# Substitutions in a nanobody designed against BolA

The nanobody covered a largely helical face of BolA, a DNA-binding transcriptional regulator from Pseudomonadota, along with an adjoining strand. Nothing was measured in the laboratory: all structures were computed, and each effect was judged from how a prediction model rated the interface.

Target sequence: MSLQQQIENKINGAFDVTFMQMENESHMHSGPAQESHFKLTLVSPAFEGMNKVKRHQAVYKALAEEMPLFHALALHTYSPSEWEEKPTVAASPLCQGGSKA

Starting nanobody: QVQLVESGGGLVQAGGSLRLSCAASGATSGLLMMTWFRQAPGKEREFVAAVVWSDGSTTYLPSVKGRFTISRDNAKNTVYLQMSSLKPEDTAVYYCGGLEGIDPDGDVLRYYWGQGTQVTVSS

The two are predicted to dock like this:
Amino acid sequence: MSLQQQIENKINGAFDVTFMQMENESHMHSGPAQESHFKLTLVSPAFEGMNKVKRHQAVYKALAEEMPLFHALALHTYSPSEWEEKPTVAASPLCQGGSKA
Amino acid sequence: QVQLVESGGGLVQAGGSLRLSCAASGATSGLLMMTWFRQAPGKEREFVAAVVWSDGSTTYLPSVKGRFTISRDNAKNTVYLQMSSLKPEDTAVYYCGGLEGIDPDGDVLRYYWGQGTQVTVSS
């Protein structure tokens, strides 16, 4: 089971997940840690009304067992309300009619 | 930049007790969580316990819960693992680890670990 899959399984077990994305950012680093730099984007209703410090604490507590498996982890946590307000998620897959194939 | 030094390992009889210490030094202002892992010969590294630095909440491997206690001393930047009712299967190298937020907001986390201390439990 890959590190990404292990982290995703732990997060799905600990949170009600609206959206989750893991990205490997190791290409920006030299040395032996290149496959261990990850970015986690996590959207969960559990984060409504919760400040960022508390959100991040909940995440790294859930991942305590996985800590030795990565060198660095960047966290981006959102409530569903915050996620719906982001401009980059306005695109609709149903607008394919204008794109000819 | 954060250095972790484990101590307190040794040889102990089954049923006995041992206290491990892990001192954190260097730039420790960003510490978020301290952990213990262990690795027995021929086995994968195994999570043992963690303590959140800010509020002291803890997590334990189920097989050690009730026997092992992780605690912290924030003034000394030190975490302890009190081990009781030790069994031969607890024999391993025990590693201290630390999770650090490396940016002001704590958005980017980095994990460090020490060189380990040997614990041997004789039957």

Numbering is sequential along each chain, rather than by an antibody scheme. Initially, the binder's CDR3 loop paired with the target strand, CDR1 rested on target Tyr60, Ala64 and Met67, and CDR2 met Gln57 and Lys61. Framework aromatics covered target Ala64, Glu65 and Pro68. Each mutant was compared with the parent sequence, the best design up to that point.

## L99G

L99G in CDR3 was expected to reduce affinity sharply. Leu99 had packed against target Tyr60 and Met67, whereas glycine made no lasting contact, and binder Leu109 shifted from target Leu75 to Met67. Removing the side chain probably left a hydrophobic surface poorly filled.

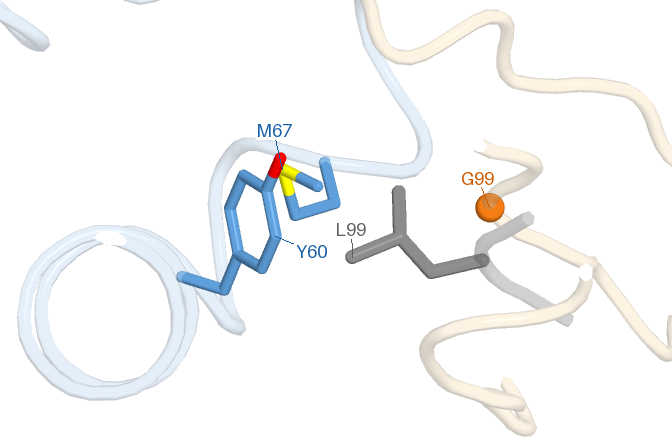
L99G beside target Tyr60 and Met67, with the old side chain gray, the new one orange and target residues blue. Dashes in these pictures mark polar contacts in a single prediction; some don't hold up in repeat predictions, and the text doesn't count them.

## L32V/D107N/L109F

This mutant was expected to enhance affinity and became the parent sequence. In CDR1, Val32 kept leucine's contact with target Tyr60. In CDR3, Asn107 replaced a salt bridge to target Lys52 with a hydrogen bond, while Phe109 added target His56 to its packing on Tyr60 and Leu75. Both retained their backbone bonds to the strand, although binder Tyr111 lost its bond to target His71. The larger ring may have helped, but this comparison could not apportion credit.

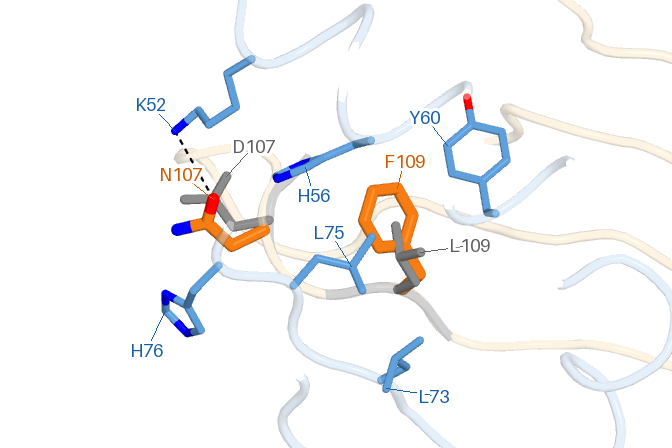
L109F and D107N with target Lys52, His56, Tyr60, Leu73, Leu75 and His76.

## S57R

A large reduction in affinity was expected from S57R in CDR2. Ser57 had hydrogen-bonded to target Lys61, and the mutant could not be placed reliably on BolA. A long, positive side chain beside lysine plausibly brought both crowding and repulsion.

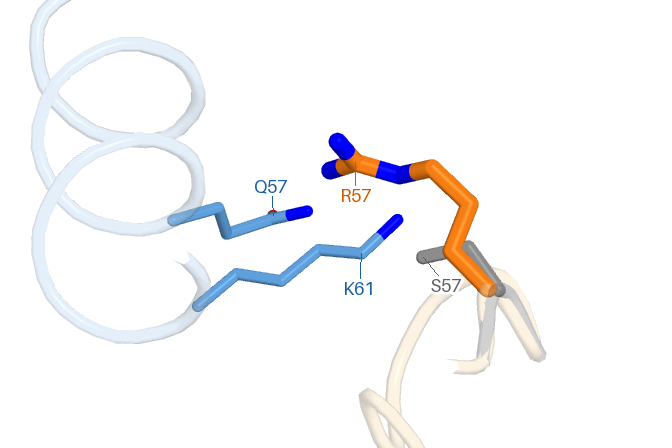
S57R, superimposed on the parent's pose, with target Gln57 and Lys61.

## V52D/G106T/Y111I

Together, these substitutions were expected to reduce affinity greatly, and the binding mode became uncertain. In the parent, CDR2 Val52 had packed on target Gln57 and Lys61. In CDR3, the Gly106 backbone had bonded to target His56, and Tyr111 had covered Met67 and Pro68. Burying a charge or stiffening the loop could have been responsible, but the effects were inseparable.

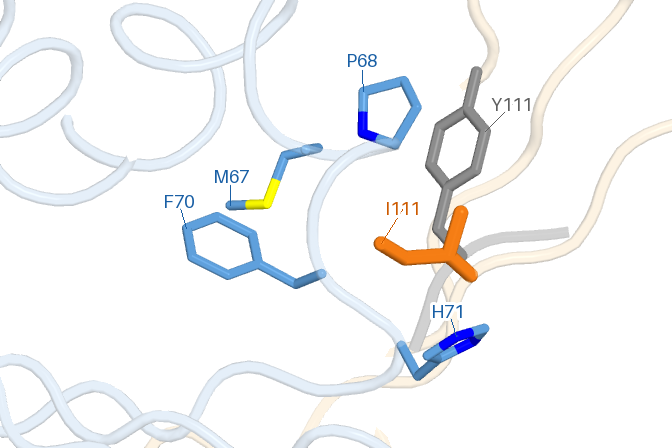
Y111I, superimposed on the parent's pose, with target Met67, Pro68, Phe70 and His71.

## V52F

V52F was expected to reduce affinity. The ring kept valine's contact with target Lys61 but exchanged Gln57 for Tyr60. Binder Met33 gained packing on target Met67, while Phe109 packed on target Leu73 but lost its backbone bond there. The added bulk seemed to disturb the strand pairing from a distance.

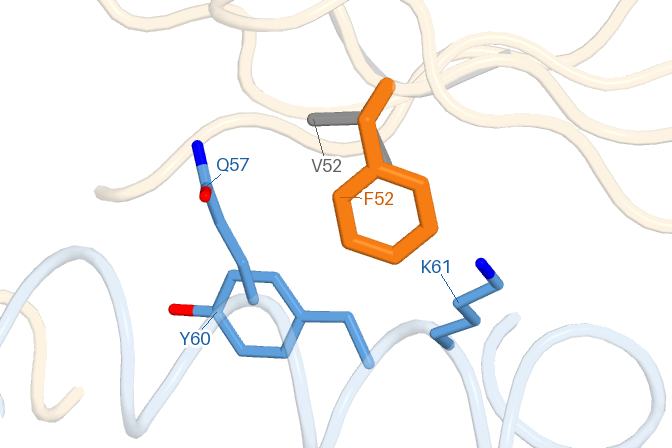
V52F with target Gln57, Tyr60 and Lys61.

## S57V

With S57V, a steep reduction in affinity was expected. Valine could not reproduce serine's hydrogen bond to target Lys61, and the nanobody shifted. Binder Met33, Phe37 and Val52 lost target Ala64, Glu65 and Gln57, respectively, suggesting that the polar contact had helped position the whole binder.

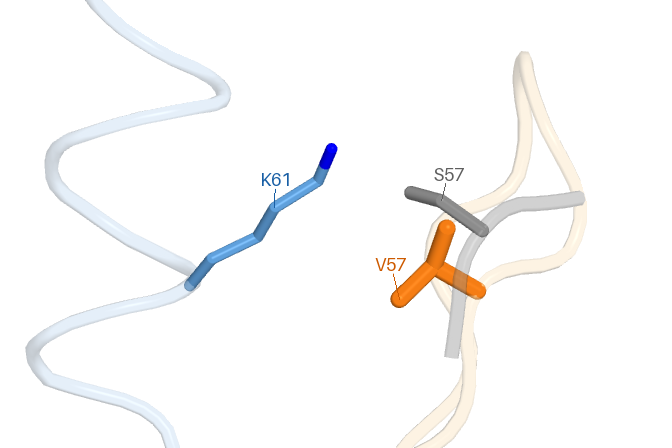
S57V with target Lys61.

## L99I

The L99I substitution was expected to reduce affinity substantially. Isoleucine kept target Met67 but lost Tyr60. Binder Phe109 moved toward target Phe70, His71 and Ala72, giving up Leu75 and its backbone bond to Leu73. Since isoleucine is leucine's isomer, branching nearer the backbone, shape evidently mattered as well as hydrophobicity.

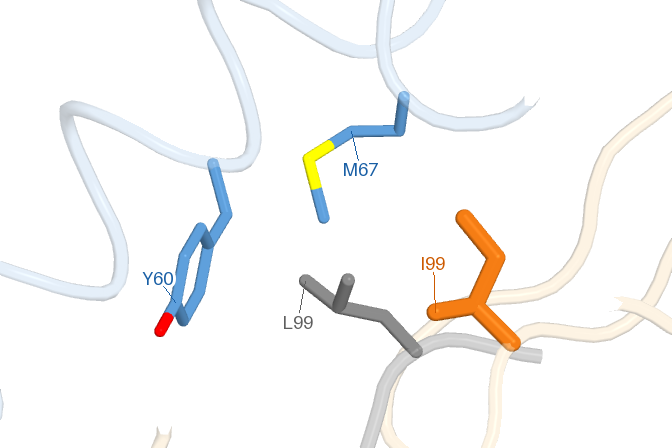
L99I with target Tyr60 and Met67.

## Y111G

Y111G was expected to leave affinity about unchanged and was not retained. Tyrosine's packing on target Met67 and Pro68 disappeared, and glycine only grazed His71. Tyrosine therefore appeared to give little net benefit despite its contacts.

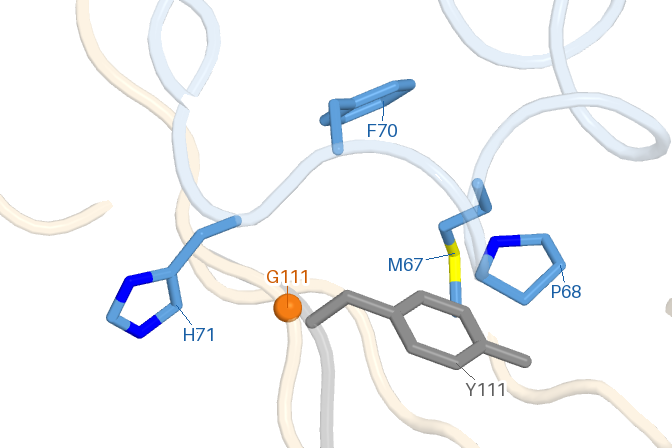
Y111G with target Met67, Pro68, Phe70 and His71.

## A50F/R110N/Y111V

This combination was expected to reduce affinity severely. In CDR2, Ala50 had only brushed target Ala64, whereas Phe50 pressed on Gln57 and Tyr60. Asn110, like arginine, made only glancing contact around target His71. Val111 kept target Met67, traded Pro68 for Phe70 and formed a backbone bond to His71.

The nanobody shifted, pulling Val32 and Met33 off target Tyr60 and bringing framework Glu44 near the like-charged target Glu65. Crowding by Phe50 was a possible cause, though no substitution was isolated.

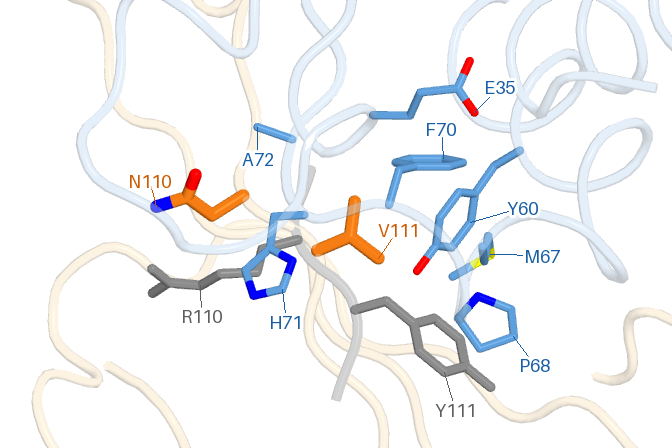
Y111V and R110N with target Glu35, Tyr60, Met67, Pro68, Phe70, His71 and Ala72.

## Y111F

Y111F was expected to enhance affinity and was carried forward. Phenylalanine packed on target Met67 and Pro68 just as tyrosine had, so the contacts alone did not explain the gain. Tyrosine's hydroxyl may have been costly on this nonpolar patch, offsetting the ring's benefit, which would also account for the neutral glycine result.

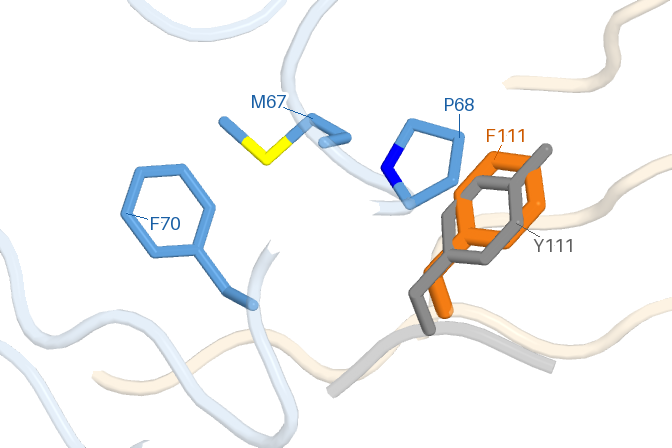
Y111F with target Met67, Pro68 and Phe70.

## A50T/L99R/G106E

Affinity was expected to be greatly reduced in this mutant, for which no dependable complex emerged. Previously, Ala50 had lain near target Ala64, Leu99 had packed on Tyr60 and Met67, and Gly106 had bonded to His56. A charge in place of Leu99 was a plausible liability, but either accompanying substitution could have contributed.

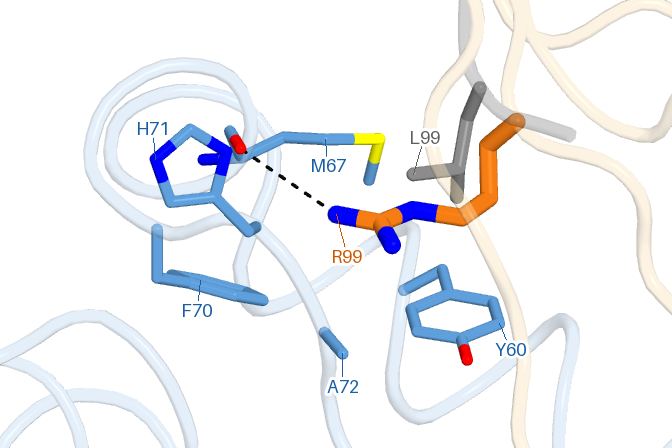
L99R with target Tyr60, Met67, Phe70, His71 and Ala72.

## V52I

V52I was expected to reduce affinity drastically. Isoleucine still packed on target Gln57 and Lys61, but binder Ser57 and Asn107 lost their hydrogen bonds to target Lys61 and Lys52, and Val108 left target Ala74. As with phenylalanine, extra bulk apparently unsettled other contacts, although why the smaller addition cost more was unclear.

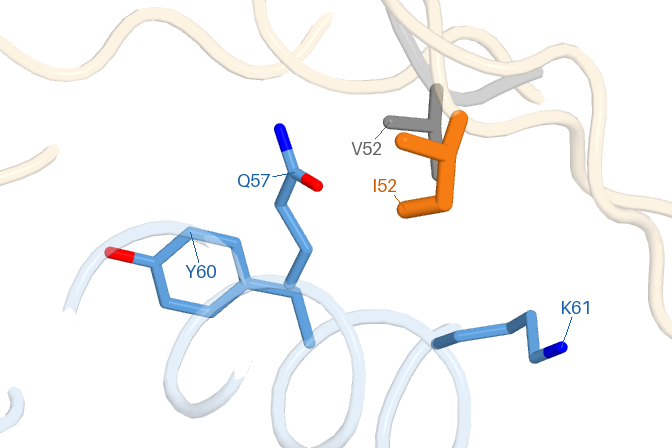
V52I with target Gln57, Tyr60 and Lys61.

## S57D

Little change in affinity was expected from S57D, and serine was kept. Aspartate packed against target Lys61 and replaced the hydrogen bond with a salt bridge. Alongside the arginine and valine results, this suggested that a short side chain able to accept a hydrogen bond sufficed.

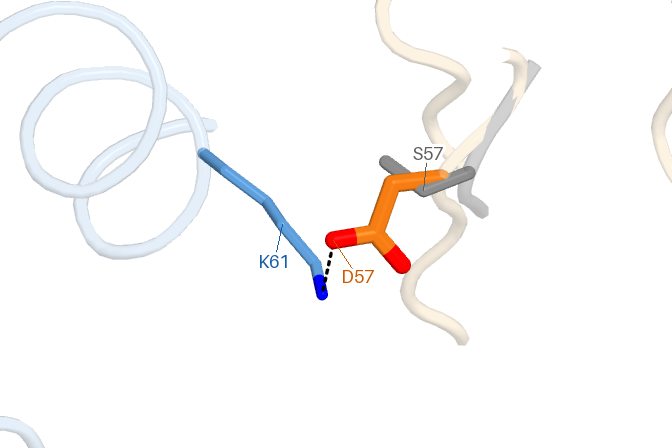
S57D with target Lys61.

## F109R

F109R was expected to reduce affinity. Arginine packed only on target Met67, losing phenylalanine's contacts with His56, Tyr60 and Leu75 and the backbone bond to Leu73. Backbone bonds from binder Asp105 and Gly106 slid from target Lys52 and His56 to His56 and Tyr60, respectively, and binder Ser57 released target Lys61. A flexible, charged side chain seemed unable to anchor the loop.

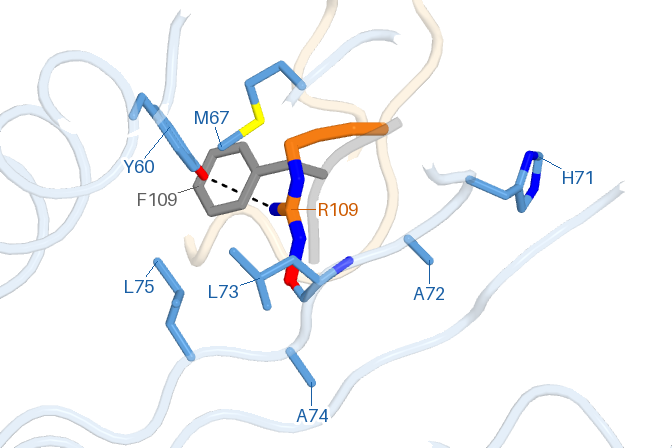
F109R with target Tyr60, Met67, His71, Ala72, Leu73, Ala74 and Leu75.

## F109L

Restoring leucine through F109L was expected to reduce affinity. Leucine preserved packing on target Tyr60 and Leu75 and the bond to Leu73, but contacted Met67 instead of His56. Binder Asp105 and Asn107 both lost their bonds to target Lys52. This isolated a benefit of phenylalanine, whose reach probably held the loop's tip in place.

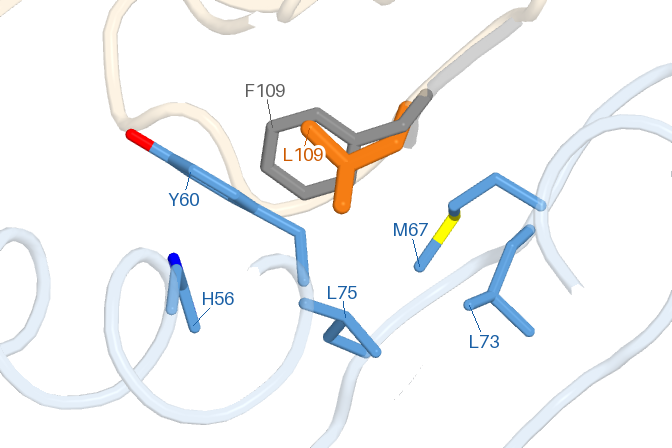
F109L with target His56, Tyr60, Met67, Leu73 and Leu75.

## E100R

Enhanced affinity was expected from E100R in CDR3, and this mutant became the parent sequence. Neither glutamate nor arginine touched the target consistently, so direct contacts offered no explanation. The charge reversal may have altered loop conformation or longer-range electrostatics.

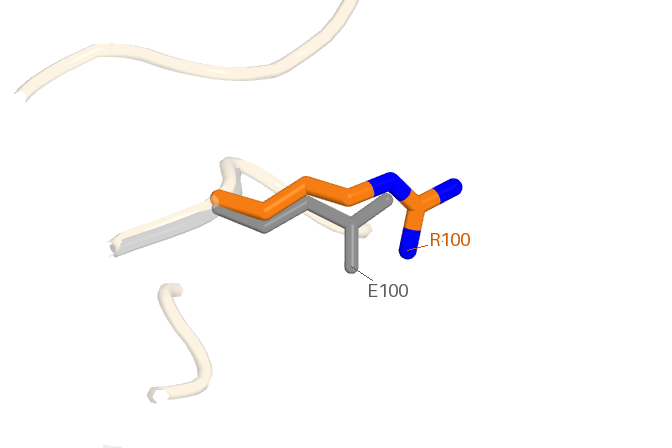
E100R, with no target residue close enough to draw.

## G30S

G30S in CDR1 was expected to leave affinity essentially the same and was not adopted. Neither residue made a persistent target contact, consistent with room for a small side chain outside the interface.

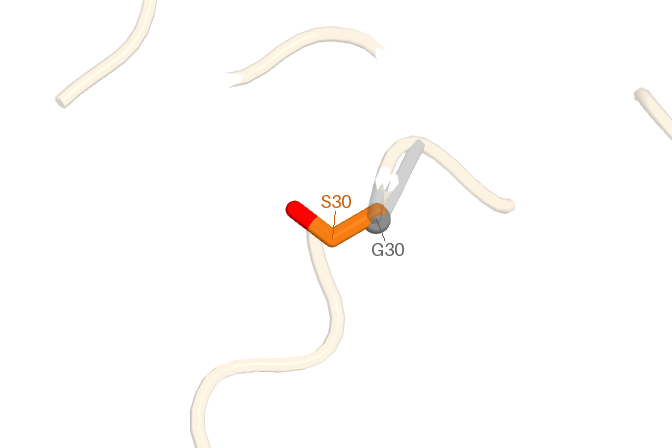
G30S, with no target residue near enough to show.

## The resulting design and the preferences of BolA

The best design carried L32V/E100R/D107N/L109F/Y111F. Its interface was predicted with confidence, and it was expected to have greatly enhanced affinity over the starting nanobody.

Final nanobody: QVQLVESGGGLVQAGGSLRLSCAASGATSGLVMMTWFRQAPGKEREFVAAVVWSDGSTTYLPSVKGRFTISRDNAKNTVYLQMSSLKPEDTAVYYCGGLRGIDPDGNVFRFYWGQGTQVTVSS

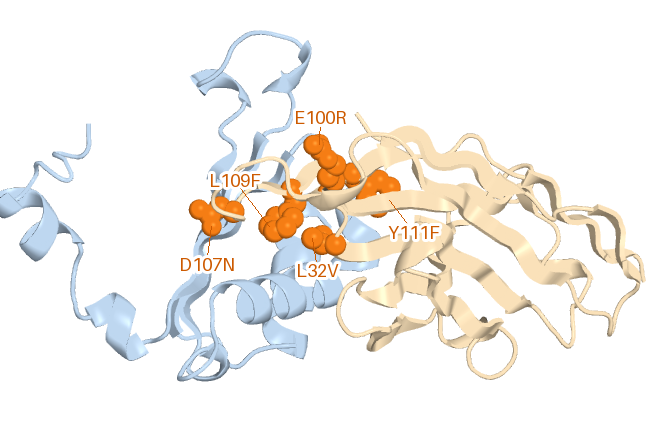
The final complex, with the target pale blue, the binder pale orange and side chains that differ from the start as orange spheres.

The predictions favored close-fitting hydrophobic side chains in CDR3: Leu99 against target Tyr60 and Met67, Phe109 across His56, Tyr60 and Leu75, and Phe111 on Met67 and Pro68. Backbone bonds from binder Asn107 and Phe109 to target Leu75 and Leu73 accompanied this packing. In CDR2, they favored compact Val52 against target Gln57 and Lys61, and serine or aspartate at binder position 57 to engage that lysine. Arginine was preferred to glutamate at binder position 100, for reasons that remained unresolved.

They disfavored shrinking or reshaping Leu99, enlarging Val52, replacing Phe109 with leucine or arginine, and placing a positive or nonpolar side chain at binder position 57. New packing was generally a poor trade when it displaced CDR3 from the target strand.